Side-chain changes in a nanobody against cyclin D3

The target was the cyclin N-terminal domain of human G1/S-specific cyclin-D3: VLQSLLRLEERYVPRASYFQCVQREIKPHMRKMLAYWMLEVCEEQRCEEEVFPLAMNYLDRYLSCVPTRKAQLQLLGAVCMLLASKLRETTPLTIEKLCIYTDHAVSPRQLRDWEVLVLGKLKWDL

The starting nanobody, numbered sequentially like the target, was: DVQLVESGGGLVQPGGSLRLSCAASGRTFSIDQIGWFRQAPGKEREFIGAILWFIYFKYYALSEKGRFTISRDNSKNTLYLQMNSLRPEDTAVYYCAAGDYWSVDDDDYQYWGQGTLVTVSS

Here is the predicted structure of the unmutated complex.
């Protein structure tokens, strides 16, 4: 798992520009910690192997163009996993399970609203 | 500047329970995690567990084995430590601490409360 994280981190490391240009609150270590949480969820739910790296791709694309508050980071991560899972899995992650993994810090309404919002920012290019 | 104030310590009998509180004030938006440490007389400070402030993700020292639970109330900027099945060995001064990245080492925490004494004795 750690070796997989290091390999994925190397492959999906964003260019530093959004930490210095677009983002005011989001620091590199916060992305690293969010990635650990997202990987833990994907592994526990036995998601298809490509779900985690695809979710990270969505996360980085969103963060590259949308200033994001620290408090919304986990919601964004959950939405990215939802989108990646829906695209790649026969039995995708559910909104209900994702809320549980955030200990209900993220509501189902927030996930539904942000799913549409994030899809729009990604220009429906999944 | 972040200020941390612990409360809830006191005398409790073995097998009892106690809930500690840590109130955070000041520039709390700059904190990435808040955690609990303890220091028994004559011993080194010991990590208990922490919670990340920007996502709900908590982790504990392996030695705690489910007797202690960390939680938070974001509306009050308050961290809690629920301690159950207390033993005389849990007697210590309990500290909350805040830092700007994930760590189990007390050297990586920049802000500390004054501590609250928990005594577990018959």
């Amino acid at each position: 798992v750690l070796q997989s994280l290091l390999r994925l981190e190397e492959r999906y490391v964003p260019r530093a520009s959004y930490f210095q240009c677009v983002q005011r609150e989001i620091k590199p270590h916060m992305r690293k910690m969010l990635a650990y949480w997202m990987l833990e969820v994907c592994e526990e739910q036995r998601c298809e192997e490509e779900v985690f790296p695809l979710a990270m791709n969505y996360l980085d694309r969103y963060l590259s163009c949308v200033p994001t508050r620290k408090a919304q980071l986990q919601l964004l991560g959950a939405v990215c996993m939802l989108l990646a899972s829906k695209l790649r899995e026969t039995t995708p992650l559910t909104i209900e399970k994702l809320c549980i993994y955030t200990d209900h810090a993220v509501s189902p309404r927030q996930l539904r609203d942000w799913e549409v919002l994030v899809l729009g920012k990604l220009k429906w290019d999944l | 500047d972040v200020q941390l104030v612990e409360s809830g310590g006191g005398l409790v009998q073995p097998g009892g329970s106690l809930r500690l509180s840590c109130a955070a004030s000041g520039r709390t938006f700059s904190i990435d995690q808040i955690g609990w440490f303890r220091q028994a007389p004559g011993k080194e400070r010991e990590f208990i567990g922490a919670i990340l402030w920007f996502i709900y993700f908590k982790y504990y020292a392996l030695s705690e084995k489910g007797r202690f639970t960390i939680s938070r109330d974001n509306s009050k900027n308050t961290l809690y430590l629920q301690m159950n099945s207390l033993r005389p060995e849990d007697t210590a001064v309990y500290y909350c601490a805040a830092g700007d990245y994930w760590s189990v080492d007390d050297d990586d925490y920049q802000y500390w409360g004054q501590g609250t004494l928990v005594t577990v004795s018959s």

All structures and binding effects described here were computed, not measured.

The first variant made the change F54V in the nanobody's CDR2. The starting design had no reliable pose, so F54 had no assignable partners. The variant was expected to be a slightly weaker binder, and the start remained the incumbent. The valine version could not be placed either, leaving the difference unexplained.

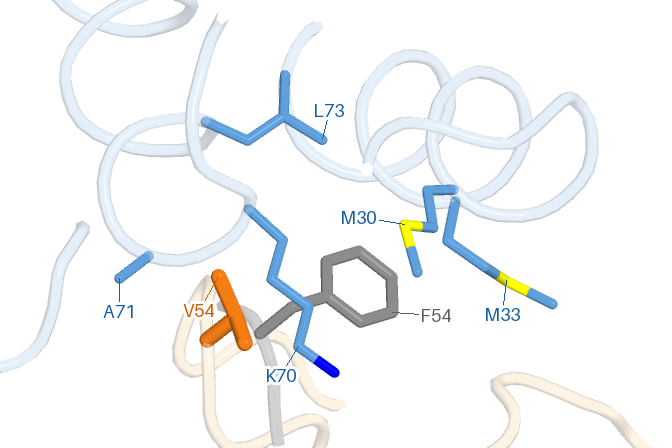
F54V near target M30, M33 and K70, with the old side chain gray, the new one orange and target residues blue. Each close-up shows one of several predicted models, with close polar atoms joined by dashes; some don't hold up in repeat predictions, and the text doesn't count them.

Y56M replaced another CDR2 aromatic whose partners were unknown. Predicted binding stayed about the same, and the change was dropped. The nanobody still had no settled position on the target.

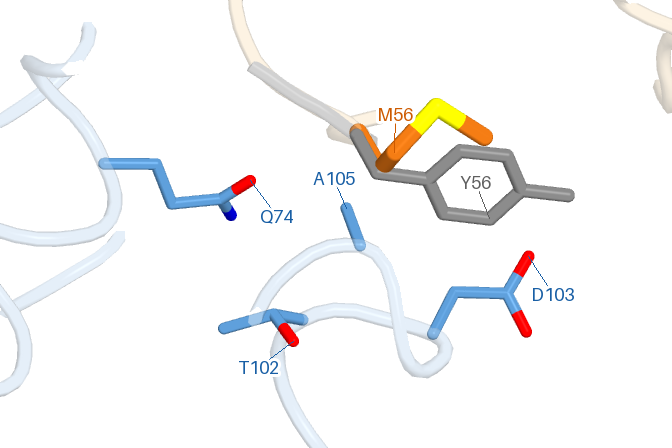
Y56M near target Q74, T102 and D103.

F54E+Y56H+F57D+W102V replaced three aromatics in CDR2 and one in CDR3, none with defined contacts. This was expected to be a weaker binder and was set aside. The pose remained uncertain, although trading large hydrophobic rings for acids and smaller groups may have removed useful binding surface.

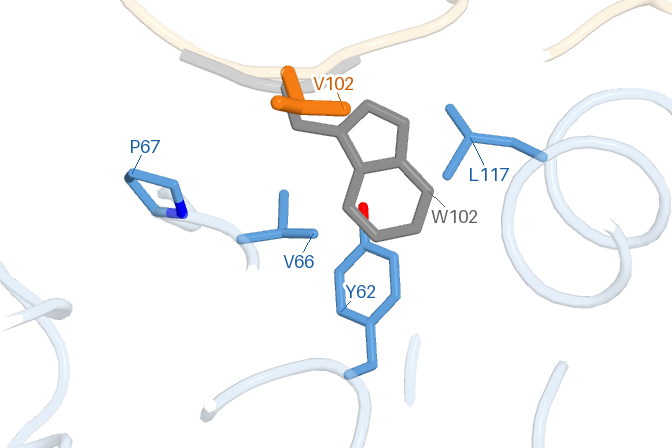
W102V near target Y62, V66, P67 and L117, with the old binder laid onto the new pose.

F54Y+F57Y added a hydroxyl to each of two CDR2 rings, still without known partners. The pair was expected to make a stronger binder and became the incumbent. A defined pose emerged, in which Y54 lay against target M30, K70 and L73, while Y57 met target M33, Y36, W37 and E40 and hydrogen-bonded to E40. Tyrosine plausibly suited this mixture of hydrophobic and charged residues by offering a ring with a polar tip, though neither change could be credited alone.

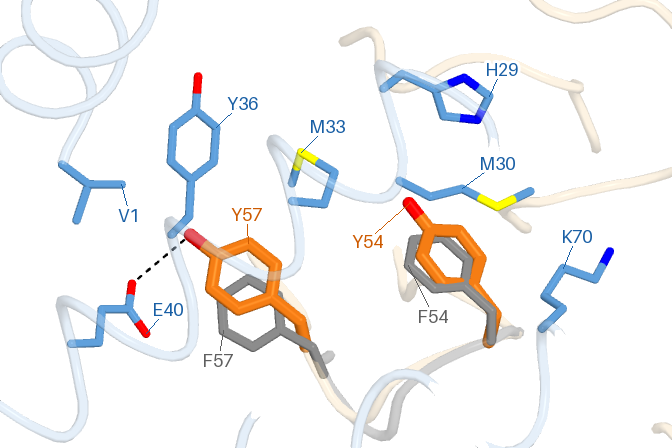
F54Y+F57Y among target M30, M33, Y36, E40 and K70.

Next came Y56H+W102M. Y56 had rested on target T102 and D103, with its backbone hydrogen-bonded to Q74, and W102 had touched target M33. The variant was expected to bind about equally well and was not kept. Both replacements preserved those contacts, suggesting that neither large ring was essential. Nearby packing shifted, with binder F29 gaining target E25 and K70, and binder Y57 losing its packing against W37 and E40.

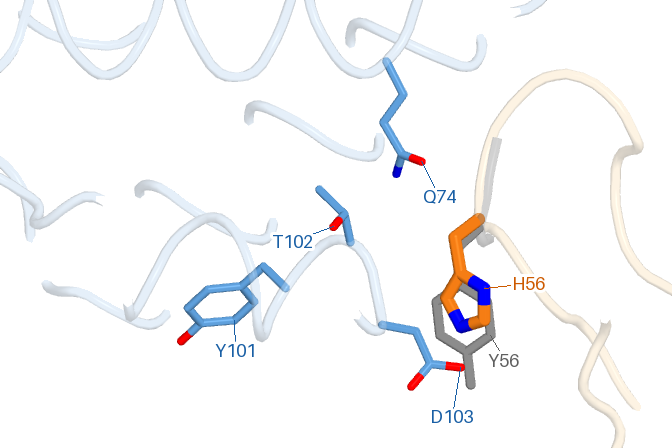
Y56H beside target Q74, Y101, T102 and D103.

I34M+Y56P combined a change at CDR1 residue I34, which had no persistent target contact, with one at Y56, the backbone partner of target Q74. A weaker binder was expected, so the incumbent stood. The pose was no longer reliable. Proline lacks an amide hydrogen and restricts the backbone, so it may have disrupted the approach to Q74, but its effect was not isolated.

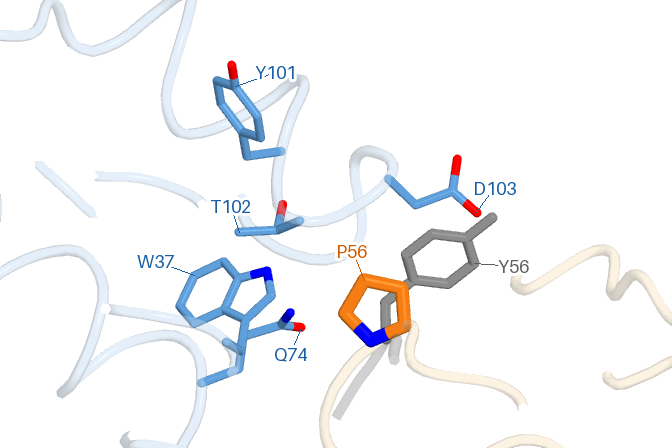
Y56P near target W37, Q74, T102 and D103.

F29E+I55Q altered F29, whose backbone bonded to target K70, and I55, which sat against target M33, L34 and Q74. The result was expected to be a far weaker binder and was discarded. No convincing pose survived. A polar amide facing methionine and leucine seemed the likelier cause, although the new glutamate could have contributed.

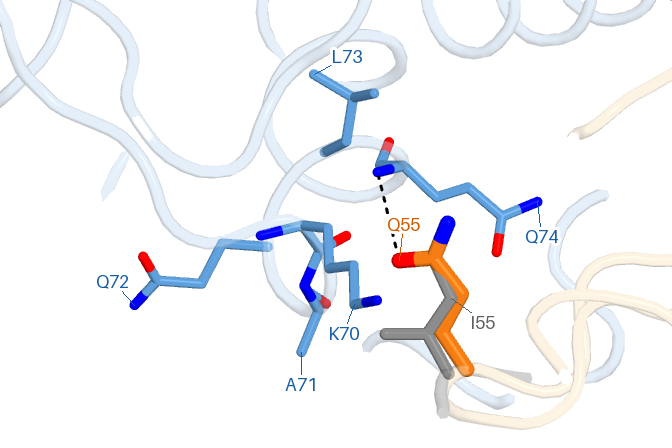
I55Q near target K70, L73 and Q74, with the old binder superimposed on the new pose.

D32N removed the charge from a CDR1 aspartate that formed salt bridges with target K27 and K70. This variant was expected to be a stronger binder and took over as incumbent. N32 made a hydrogen bond to K70 in place of the salt bridges. The contacts alone did not explain the gain, but a neutral amide may have cost less to strip of water than a carboxylate.

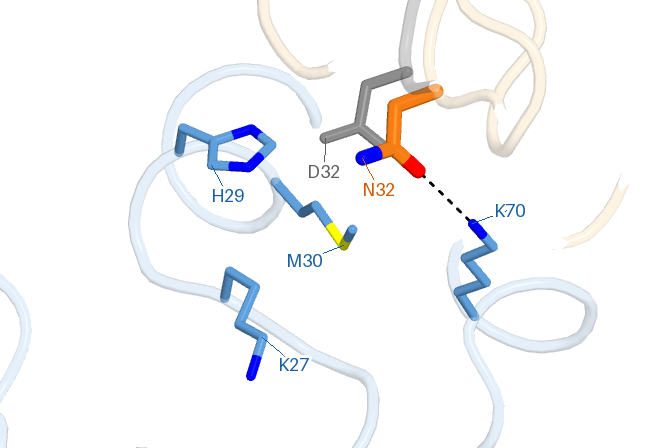
D32N beside target K27, H29, M30 and K70.

Q33V+L52I+Y56H+Y101R spanned all three binder loops. Q33 had no regular partner, L52 touched target M33, Y56 engaged target Q74, T102 and D103, and Y101 leaned on target H29. Expected binding was essentially unchanged, and the incumbent stayed. I52 and R101 retained their predecessors' partners, while H56 bonded to Q74 and shifted onto target A105. These positions appeared tolerant, unless opposing effects had cancelled.

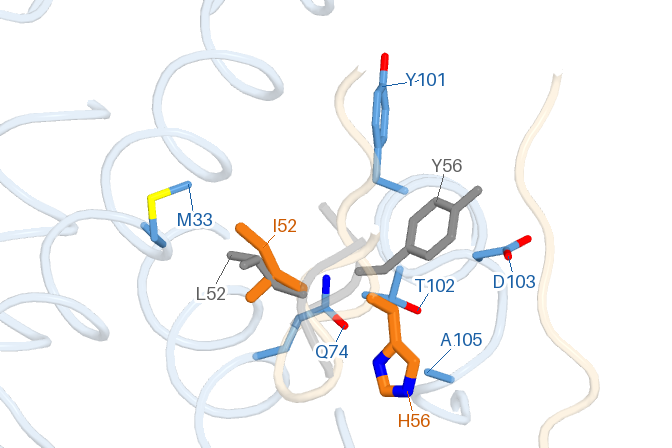
L52I+Y56H with target M33, Q74, D103 and A105.

D106E lengthened a CDR3 acid that made no lasting contact with the target. It was expected to be neither a stronger nor a weaker binder and was not adopted. E106 also stayed clear of the target, which probably explained the indifference, despite a new hydrogen bond from binder N74 to the backbone of target D103.

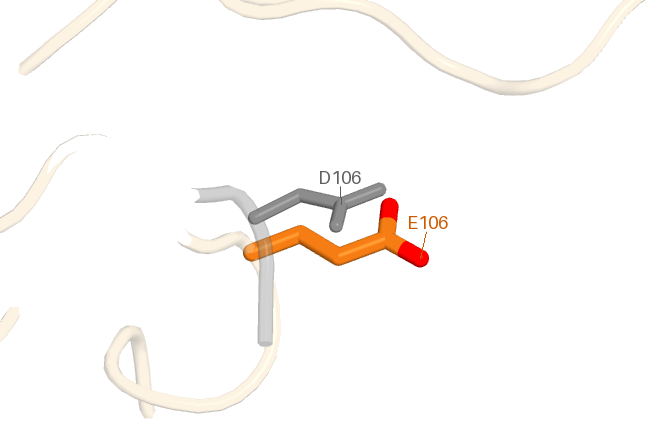
D106E, with no target residue close enough to draw.

In F29S+I34M+W102M+D106P, two of the replaced residues had target partners: F29 bonded to K70 through its backbone, and W102 touched M33. I34 and D106 had no steady ones. The combination was expected to be a stronger binder, and all four changes were carried forward. S29 and M102 kept the same contacts, M34 and P106 gained none, and binder Y57 lost its packing against target W37 and its hydrogen bond to E40. The gain therefore had no obvious source at the interface and may have reflected loop shape.

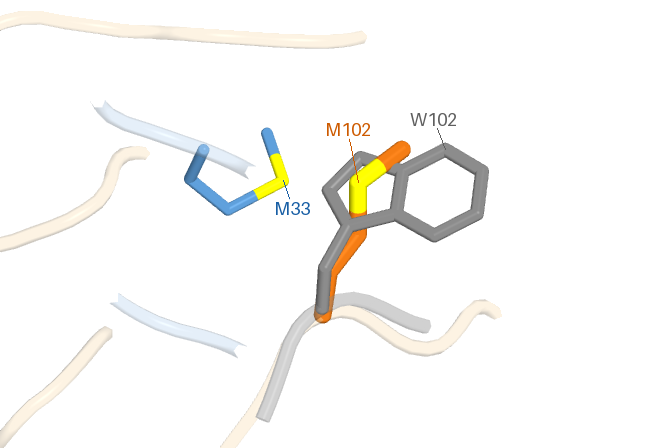
W102M beside target M33.

N32M+Y56V+Y57H+D100N changed four residues facing the target. N32 bonded to target K70, Y56 engaged Q74, T102 and D103, Y57 lay on M33, and D100 grazed H29. A far weaker binder was expected, and the variant was rejected. It could not be placed with confidence. Losing a polar amide and two tyrosines together probably removed too much support, but the blame could not be divided.

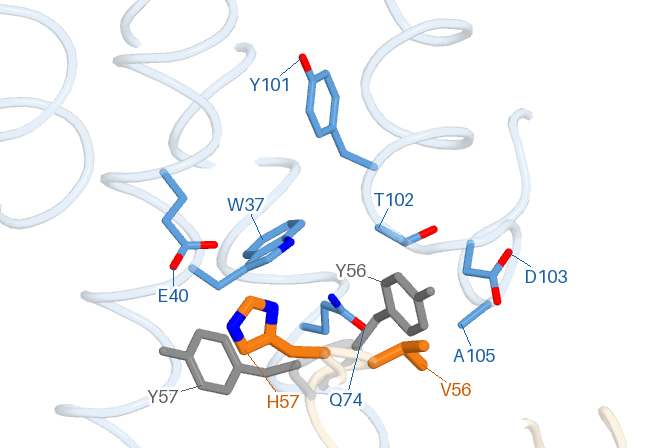
Y56V+Y57H near target W37, E40, Q74 and D103.

S29F+N32D+Y56H+M102P restored two starting residues at positions that bonded to target K70, and also replaced Y56, beside target T102 and D103, and M102, on target M33. It was expected to be a comparable binder, leaving the incumbent in place. D32 formed a salt bridge with K70, H56 hydrogen-bonded to D103, P102 touched H29 and M33, and binder Y57 recovered its bond to target E40. These extra polar contacts brought no net predicted benefit.

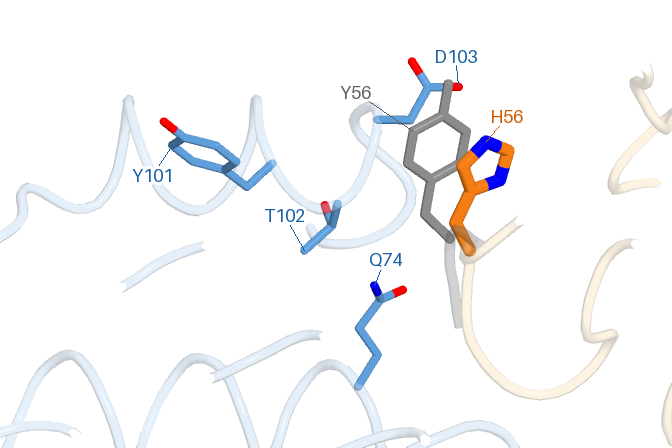
Y56H with target Q74, Y101, T102 and D103.

S30I+Q33V put branched hydrophobic residues into CDR1, where S30 only brushed target K70 and Q33 had no consistent contact. This was expected to be a stronger binder and became the incumbent. I30 still only skimmed K70, and V33 found no partner. Elsewhere, binder Y57 gained target Y36 while M102 left target M33. An indirect effect on loop conformation was plausible, though the contacts did not establish it.

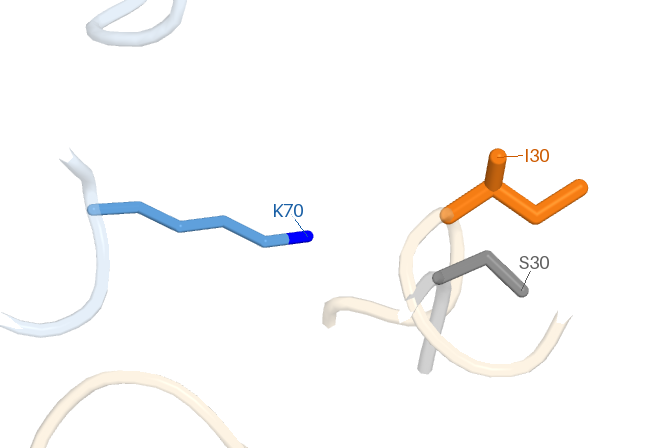
S30I near target K70.

Y54W+Y57W enlarged two CDR2 rings, the first nestled against target M30, K70 and L73 and the second against M33, Y36 and E40. The variant was expected to be a far weaker binder and was not retained. The defined pose disappeared, suggesting that at least one site could not accommodate the bulkier indole.

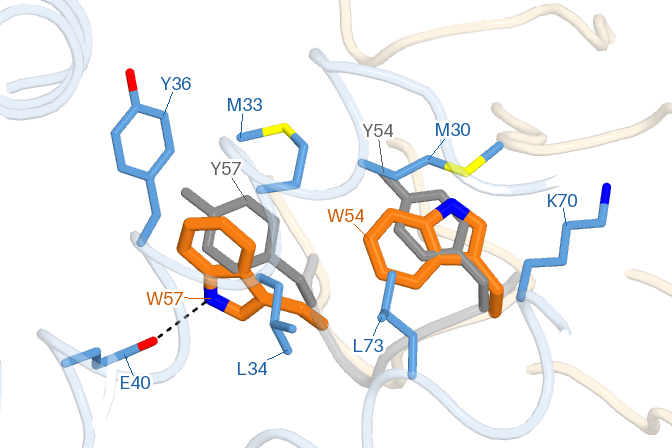
Y54W+Y57W among target M30, M33, Y36, E40, K70 and L73.

N32D+L52T+Y101R+Q110D altered the binder's contacts with target K70, M33 and H29, respectively, along with Q110, which had no stable partner. The expectation was a weaker binder, so the incumbent held. D32 formed a salt bridge with K70, and T52 and R101 stayed on M33 and H29. However, binder S29 and Y54 lost their contacts with K70, and binder D100 lost a salt bridge to target K27. Disturbance around these lysines may have outweighed new contacts with H29 and M33.

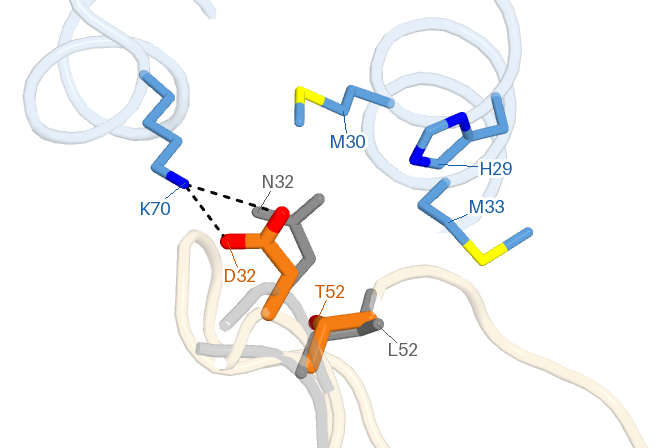
N32D+L52T with target H29, M30, M33 and K70.

I55L moved the branch point of a side chain that fitted against target M33, L34, L73 and Q74. It was expected to be a weaker binder, and isoleucine stayed. L55 reached target W37 instead of L73, while binder Y54 lost target K70 and the salt bridge from D100 to target K27 broke. Since the two side chains have similar size and hydrophobicity, shape probably mattered here.

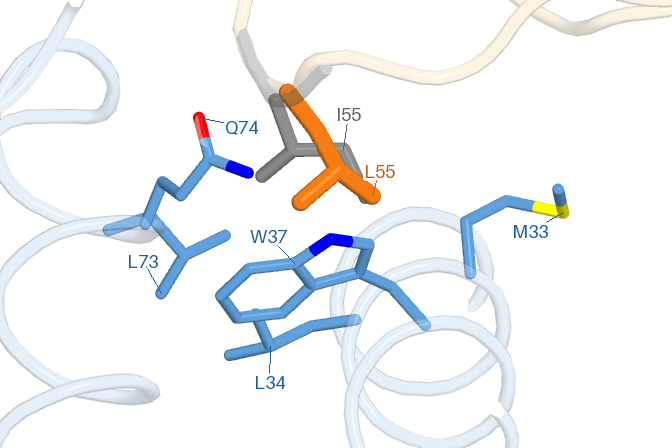
I55L among target M33, L34, W37, L73 and Q74.

N32D+Y57F returned two positions to their starting residues. N32 had bonded to target K70, and Y57 had lain across target M33, Y36 and E40. This variant was expected to be a weaker binder and was passed over. D32 paired with K70, F57 kept only M33, and binder D100 again lost target K27. Reduced packing by the ring and the restored charge were both plausible causes.

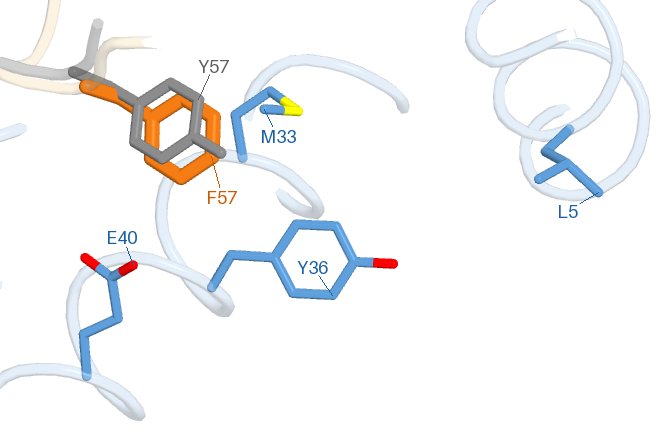
Y57F with target L5, M33, Y36 and E40.

The best design overall carried F29S+S30I+D32N+Q33V+I34M+F54Y+F57Y+W102M+D106P. It was expected to be a far stronger binder than the start, with moderate confidence in its modelled interface. Its sequence was: DVQLVESGGGLVQPGGSLRLSCAASGRTSIINVMGWFRQAPGKEREFIGAILWYIYYKYYALSEKGRFTISRDNSKNTLYLQMNSLRPEDTAVYYCAAGDYMSVDPDDYQYWGQGTLVTVSS

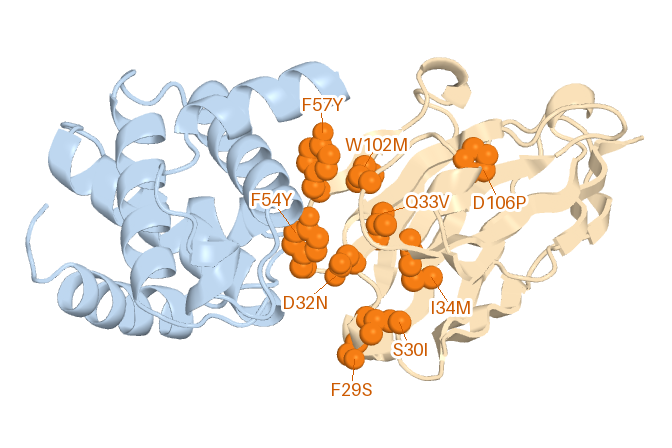
The final complex, with the target pale blue, the binder pale orange and side chains that differ from the start as orange spheres.

Taken together, the predictions favored an interface carried by CDR2 on the target's helical surface around M30, M33, L34 and L73. They preferred tyrosines at binder positions 54 and 57, where hydrophobic surface met target K70 and E40, and isoleucine at 55 between them. Binder L52 added packing against target M33. Position 56 supplied a backbone hydrogen bond to target Q74 and appeared to accept histidine as well as tyrosine.

Around that core, the predictions favored a neutral asparagine at binder position 32, which engaged target K70 alongside the backbone of S29. In CDR3, D100 paired with target K27 and Y101 rested on target H29, while position 102 did not need a large ring. The clearest single changes to avoid were leucine at 55 and a return to aspartate at 32. Combinations containing glutamine at 55, proline at 56, or acids or tryptophans at both 54 and 57 were also predicted to weaken binding, as was replacing N32, Y56, Y57 and D100 together.